Researcher: The target is a bacterial NlpC/P60 family protein: MTRTIPILILASLLLSSCQQTQTIQHSKAEAASRVARSMIGQPYRYGGQSPGGFDCSGLVWYSYKKVGVKTARTTKELRKQAKKISRKKLRAGDLVFFKGWVRTNHVGIYIGDGRFVHAPSSGKKIKIDRLDTGYWDDHFKSAGRIVN

The starting design is a 93-residue minibinder: DNIEEILEEFEESMKEFLKKLKKAAKKNPKFEKILERFLKILEKFEIYKNRFQKIQKSTNESEEEELIELIMKFFDEMEELMDEFMKEIKKNQ

Predicted structure:
Amino acid sequence: MTRTIPILILASLLLSSCQQTQTIQHSKAEAASRVARSMIGQPYRYGGQSPGGFDCSGLVWYSYKKVGVKTARTTKELRKQAKKISRKKLRAGDLVFFKGWVRTNHVGIYIGDGRFVHAPSSGKKIKIDRLDTGYWDDHFKSAGRIVN
Amino acid sequence: DNIEEILEEFEESMKEFLKKLKKAAKKNPKFEKILERFLKILEKFEIYKNRFQKIQKSTNESEEEELIELIMKFFDEMEELMDEFMKEIKKNQ
Repeated sequence: MTRTIPILILASLLLSSCQQTQTIQHSKAEAASRVARSMIGQPYRYGGQSPGGFDCSGLVWYSYKKVGVKTARTTKELRKQAKKISRKKLRAGDLVFFKGWVRTNHVGIYIGDGRFVHAPSSGKKIKIDRLDTGYWDDHFKSAGRIVN
Repeated sequence: DNIEEILEEFEESMKEFLKKLKKAAKKNPKFEKILERFLKILEKFEIYKNRFQKIQKSTNESEEEELIELIMKFFDEMEELMDEFMKEIKKNQ
């Protein structure tokens, strides 16, 4: 006997699969933020992209790689890859981009509550900083999202 | 982003900033001291830039890596100084 699935039942199954996919992508972004946070205390290293030494975009690249998401390697290309979002809509795993006087392209990973993790500069270690204080507030450029 | 792009972007930013600071110093003596400090920063930058260019002609990878780390530390110090200068300029406007 042939079985026909009513159009409404088939649409429900398709919508459930789409919602599951978005939940998995959102949880990957949150997991990437936790990977980045677990790297706190690792040294900064120009060109670094693994434990033992990271630069700012290398930390992003590594954190997303660990959760099965490909990203660009450089800050400039990360900004192009990420979907631009408003600062008000930041969530864990989103990228925060900065423009300094000397380093015009810097990136960190948002972890919630106005905080982000980054590899700040040579001679320093991966750390948390706040978006709403001093230098980082003054030099905020944009926010971007890698995965929905 | 490679160190050469960072050096080029820095030089462009410093030229634009220097023009604004010279203009401000002509109108207000308070900015003359800020201009003097800025020119000393530019002198230090030239020293590091010349050292980097000499290393690029060399094939010594260990020496190049050490110099890149020193340049990155210098850029961080300059970033802080320039941020302090810009805050002072805004405060006097």

How does it sit on the target?

Modeller: Mostly along its helix 3. The binder's Ile68 and Met72 rest on target Tyr46, its Asp76 forms a salt bridge with target Arg103, and its Glu79 hydrogen-bonds to the backbone of the target loop carrying Trp101 and Val102. From helix 1, binder Phe10 meets that same Val102, while the N-terminus reaches target Tyr46. All structures and outcomes here come from computation, not experiment.

Researcher: What does M82A do in helix 3?

Modeller: The mutant scores above the starting design and becomes the baseline, the design that further substitutions build on. Methionine lies against target Trp101 and Val102, whereas alanine touches only the tryptophan. Binder Phe17 now reaches both, although binder Phe75 loses the valine. The smaller side chain may give helix 1 room to approach this loop.

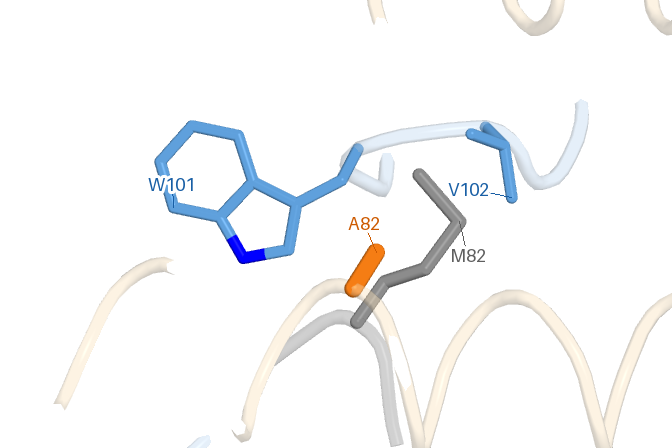
M82A beside target Trp101 and Val102, with the old side chain gray, the new one orange and target residues blue. Only one of the repeated predictions is pictured each time, with dashes for its possible hydrogen bonds; only those that persist from model to model count as bonds in the text.

Researcher: And F75M, on the same helix?

Modeller: Predicted binding is much stronger, and the substitution is kept. In the baseline, the phenylalanine has no consistent partner on the target, but methionine settles against target Arg103. A flexible, unbranched chain plausibly follows the arginine's hydrocarbon stem better than a rigid ring does.

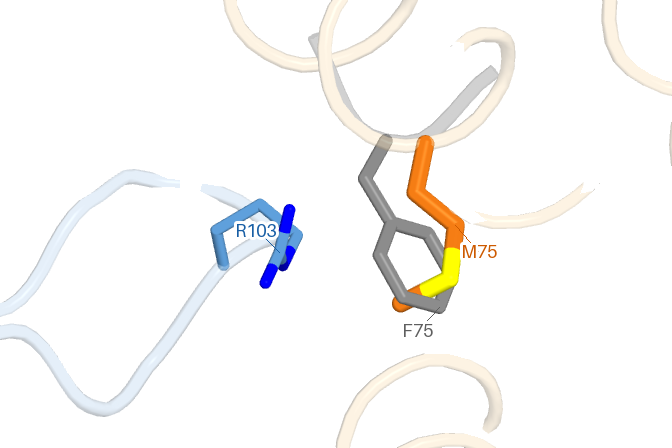
F75M next to target Arg103.

Researcher: E79D keeps the charge but shortens the side chain. How does it fare?

Modeller: It scores far below the baseline. Binder Glu79 lies along the target loop from Gly100 to Arg103 and against target Tyr135. Aspartate retains the hydrogen bonds to the loop backbone and the tyrosine, but stops packing against target Gly100, Trp101 and Tyr135. Glutamate stays; its extra methylene seems to allow bonding and close packing at once.

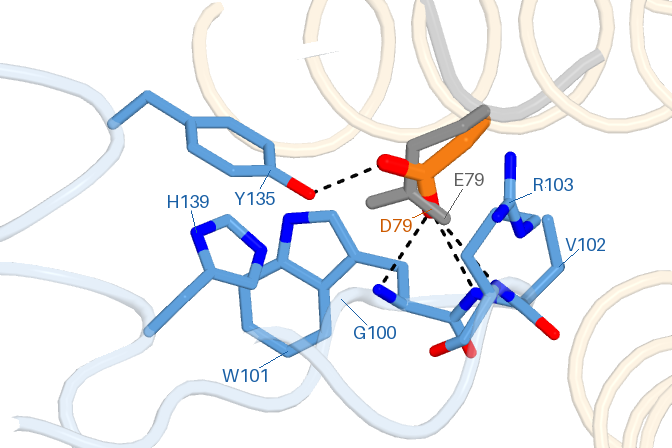
E79D with target Gly100 to Arg103, Tyr135 and His139.

Researcher: What about F10I in helix 1?

Modeller: It is predicted to destabilize the complex and is dropped. Phenylalanine contacts target Val102, while isoleucine meets target Thr104 instead. Binder Met14 picks up the valine, but the backbone of binder Asp1 and Ile3 loses its hydrogen bonds to target Tyr46. The ring may help position the whole start of the helix.

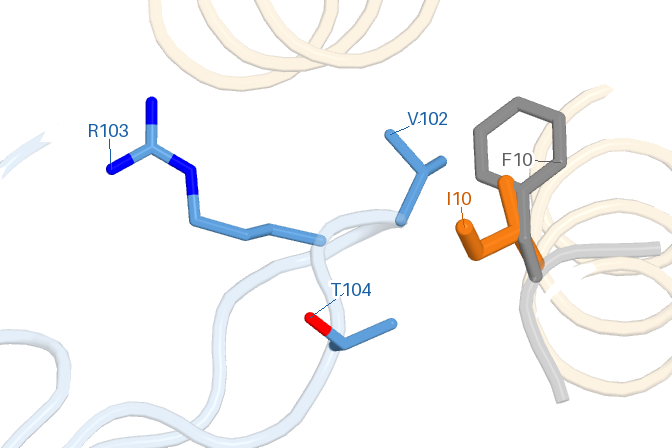
F10I near target Val102, Arg103 and Thr104.

Researcher: What happens with F10W+M75D?

Modeller: The pair scores far below the baseline, which stands. The old side chains contact target Val102 and Arg103, respectively, but the mutant cannot be placed reliably on the target. Tryptophan might crowd the loop, or aspartate might remove useful nonpolar surface; the two effects cannot be separated.

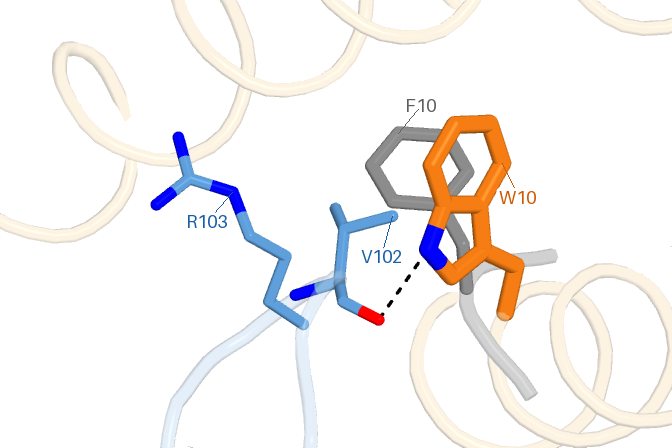
F10W with target Val102 and Arg103.

Researcher: How about E65Q+E69H, earlier in helix 3?

Modeller: Together they are predicted to stabilize the complex, and both carry forward. Binder Gln65 grazes target Arg45 and Tyr46, where glutamate had no lasting contact. Binder His69 keeps the hydrogen bond to target Ser122 and adds packing there, while giving up a bond to the backbone of target Tyr46. Farther along, binder Asp76 and Asp83 regain hydrogen bonds to target Ser121 and His139. The helix seems better seated, though neither substitution can take the credit alone.

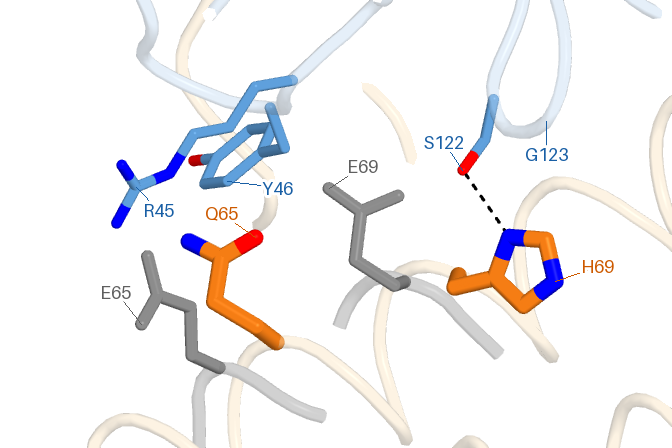
E65Q+E69H beside target Arg45, Tyr46, Ser122 and Gly123.

Researcher: What does S13N do in helix 1?

Modeller: Predicted binding is essentially unchanged, so serine remains. Both side chains touch target Val102, and asparagine adds a hydrogen bond to its backbone, while binder Asp83 loses contact with target Tyr135. A new hydrogen bond may gain little when it replaces bonds to water.

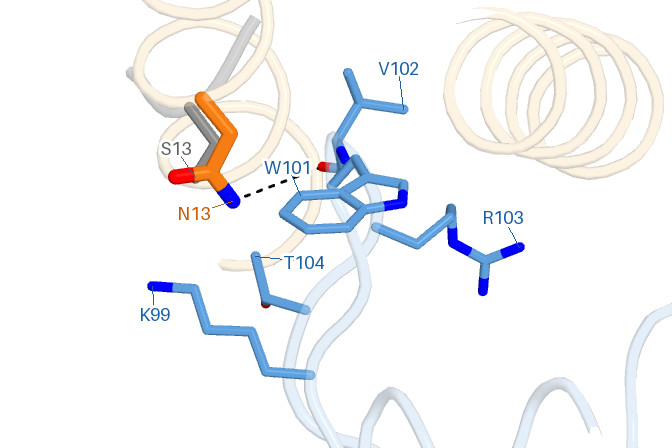
S13N with target Lys99 and Trp101 to Thr104.

Researcher: And E79N?

Modeller: Predicted binding is weaker, and the baseline keeps glutamate. Like aspartate, asparagine preserves the hydrogen bonds but loses the packing against target Gly100, Trp101 and Tyr135. That shared loss suggests that reach matters, whether the shorter side chain is charged or neutral.

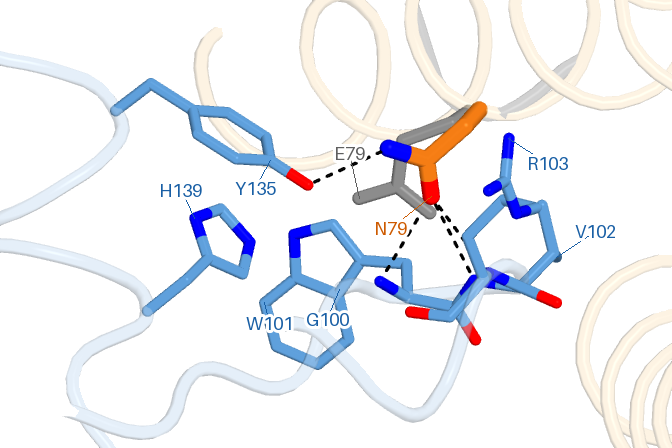
E79N among target Gly100 to Arg103, Tyr135 and His139.

Researcher: How does E61R+E79M compare?

Modeller: It scores far below the baseline and is set aside. Binder Glu61, in helix 3, has no persistent target contact in the baseline, and the mutant has no trustworthy bound arrangement to inspect. Methionine cannot reproduce the hydrogen bonds of binder Glu79, a likely cost, but the charge reversal may also contribute.

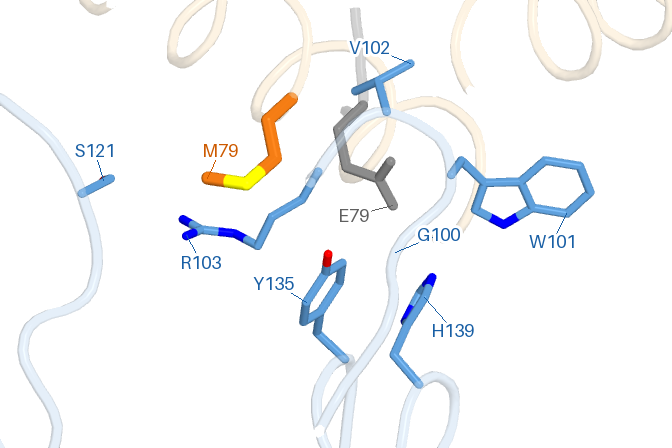
E79M with target Gly100 to Arg103, Ser121, Tyr135 and His139.

Researcher: What is the result for E9T+M75E?

Modeller: Much weaker predicted binding, so neither is kept. Binder Glu9 in helix 1 hydrogen-bonds to target Thr104 and Asn105, whereas threonine merely rests against the former. Binder Glu75 only skims target Val102 and Arg103, forming no salt bridge to replace methionine's packing. Either change could be responsible, but an opposite charge nearby evidently does not guarantee an ion pair.

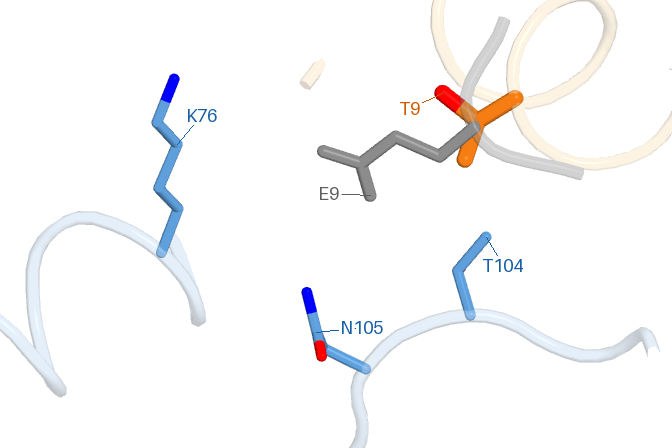
E9T near target Lys76, Thr104 and Asn105.

Researcher: M72K+M86E changes two methionines in helix 3. What follows?

Modeller: The pair is predicted to destabilize the complex greatly, and both methionines stay. Binder Met72 fits against target Tyr44, Tyr46 and Ser122, of which lysine keeps only Tyr44. Binder Glu86 still touches target Trp101. Both substitutions put charge against aromatic surfaces, where shedding water is probably costly, though their shares of the loss are unknown.

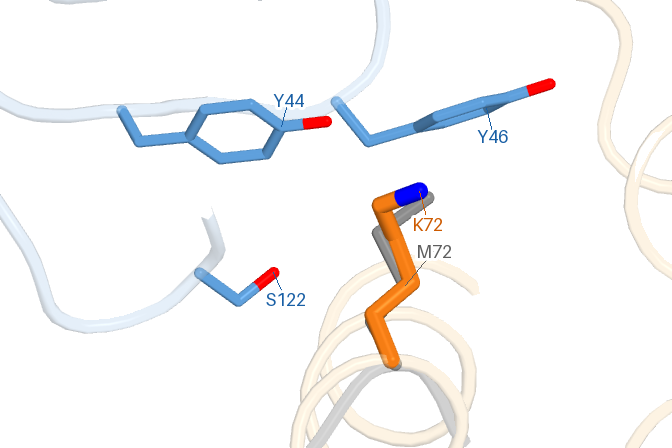
M72K beside target Tyr44, Tyr46 and Ser122.

Researcher: What about A82S?

Modeller: It scores about level with the baseline, so alanine is retained. Serine contacts target Trp101 just as alanine does. Taken with M82A, this suggests that small size matters more here than polarity.

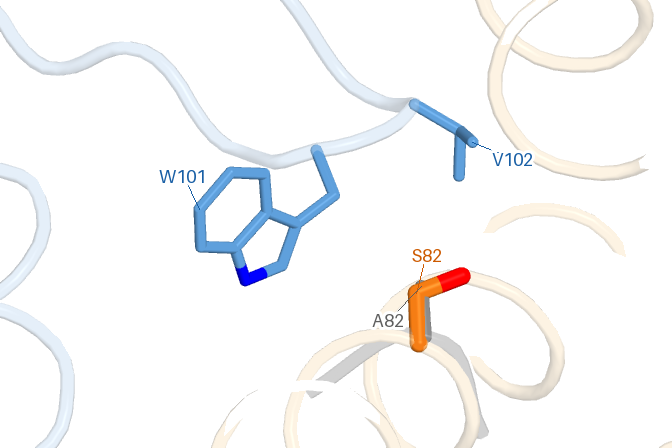
A82S with target Trp101 and Val102.

Researcher: And Q65N?

Modeller: This mutant scores below the baseline and is not adopted. Glutamine's light touch on target Arg45 and Tyr46 disappears, as does the hydrogen bond from binder Asp83 to target His139. The shorter amide may lack the reach, although such faint contacts only partly explain the result.

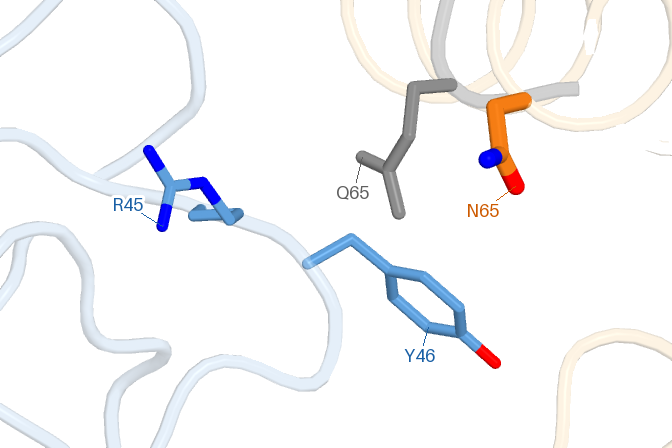
Q65N next to target Arg45 and Tyr46.

Researcher: How does D1Q+D76A fare?

Modeller: Predicted binding is far weaker, so both aspartates remain. At the N-terminus, binder Asp1 hydrogen-bonds to target Tyr46, Asp55, Ser57 and Thr75; glutamine keeps only the bond from its backbone to the tyrosine. In helix 3, alanine loses binder Asp76's salt bridge to target Arg103 and its hydrogen bond to target Ser121. Both polar networks erode together, so their separate importance is unresolved.

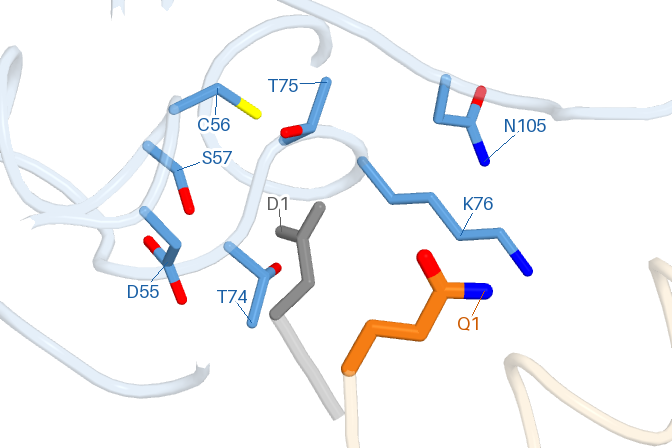
D1Q among target Asp55 to Ser57, Thr74 to Lys76, and Asn105.

Researcher: What is the effect of E79S?

Modeller: It is predicted to destabilize the complex severely, so glutamate stays. Serine retains only its packing against target Arg103 and a hydrogen bond to that residue's backbone, losing the rest of the loop and target Tyr135. Binder Met75 and Ala82 also lose their packing. Serine appears too short to span this site.

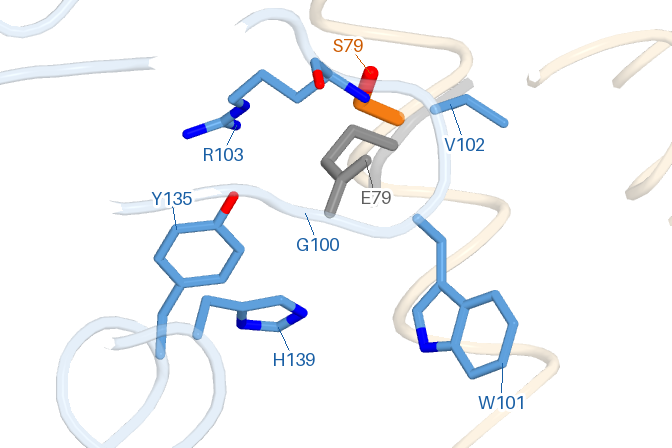
E79S with target Gly100 to Arg103, Tyr135 and His139.

Researcher: What does E9D+F17M do in helix 1?

Modeller: Predicted binding is stronger, and this mutant becomes the baseline. Binder Asp9 keeps the hydrogen bond to target Asn105 and trades the one to target Thr104 for a salt bridge with target Lys76. Binder Met17 lies against target Trp101, where phenylalanine was touching target Val102. The ion pair, methionine's fit against the indole ring, or both could account for the gain.

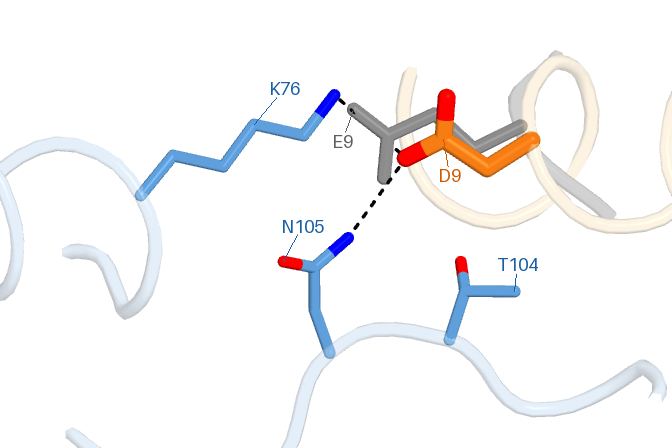
E9D beside target Lys76, Thr104 and Asn105.

Researcher: What about M75L+D83I in helix 3?

Modeller: It scores far below the baseline and is discarded. Leucine only brushes target Val102 instead of lying against target Arg103. Binder Asp83 hydrogen-bonds to target Trp101 and His139 and packs against target Trp101 and Tyr135; isoleucine keeps just the tyrosine contact. Leucine's branching, the lost polar bonds, or both may be responsible.

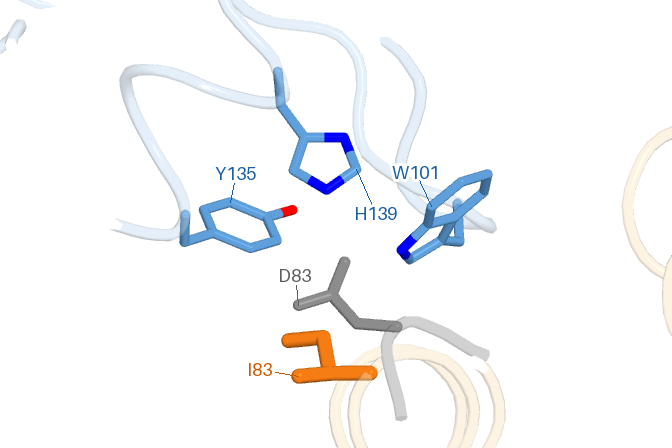
D83I near target Trp101, Tyr135 and His139.

Researcher: And M75Q+E79F?

Modeller: Predicted binding is much weaker, leaving the baseline unchanged. Both original residues lie against target Arg103, but no dependable placement emerges for the mutant. Phenylalanine cannot supply glutamate's hydrogen bonds to the loop, and glutamine is more polar than methionine; either might unsettle the interface.

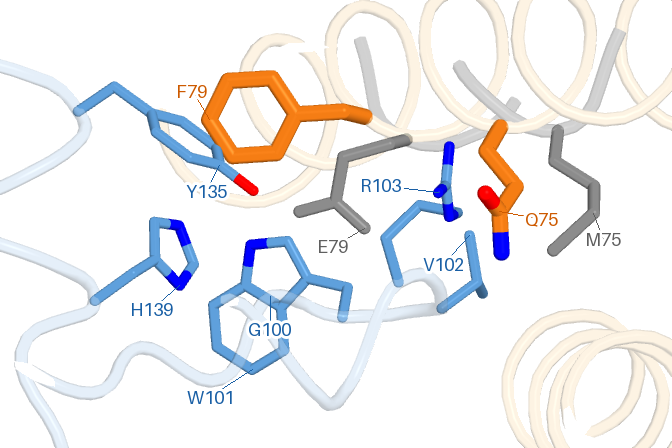
M75Q+E79F laid onto the baseline's pose, with target Gly100 to Arg103, Tyr135 and His139.

Researcher: Which design is best overall?

Modeller: The one carrying E9D+F17M+E65Q+E69H+F75M+M82A. It scores far above the starting design, with a confidently predicted interface. Its sequence is: DNIEEILEDFEESMKEMLKKLKKAAKKNPKFEKILERFLKILEKFEIYKNRFQKIQKSTNESEEQELIHLIMKFMDEMEELADEFMKEIKKNQ

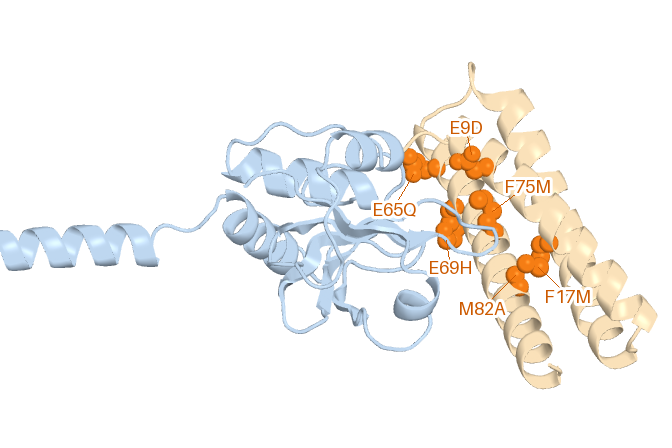
The final complex, with the target pale blue, the binder pale orange and side chains that differ from the start as orange spheres.

Researcher: What does this target want from a binder?

Modeller: The predictions favor a close fit around the target loop from Gly100 to Arg103. On the binder, that means glutamate at 79 for both reach and hydrogen bonding, methionine at 75 against the arginine, a small residue at 82, and phenylalanine rather than isoleucine at 10. Glutamine at 65 is preferred to asparagine near target Tyr46.

With less certainty, because the evidence comes from paired substitutions, they favor aspartates at binder positions 1, 9, 76 and 83 for polar contacts, histidine at 69 beside target Ser122, and methionines at 17, 72 and 86 against the target's aromatic rings. They argue against shortening binder Glu79 or making it nonpolar, putting charge in place of the packing methionines, and assuming that an added hydrogen bond is automatically a gain.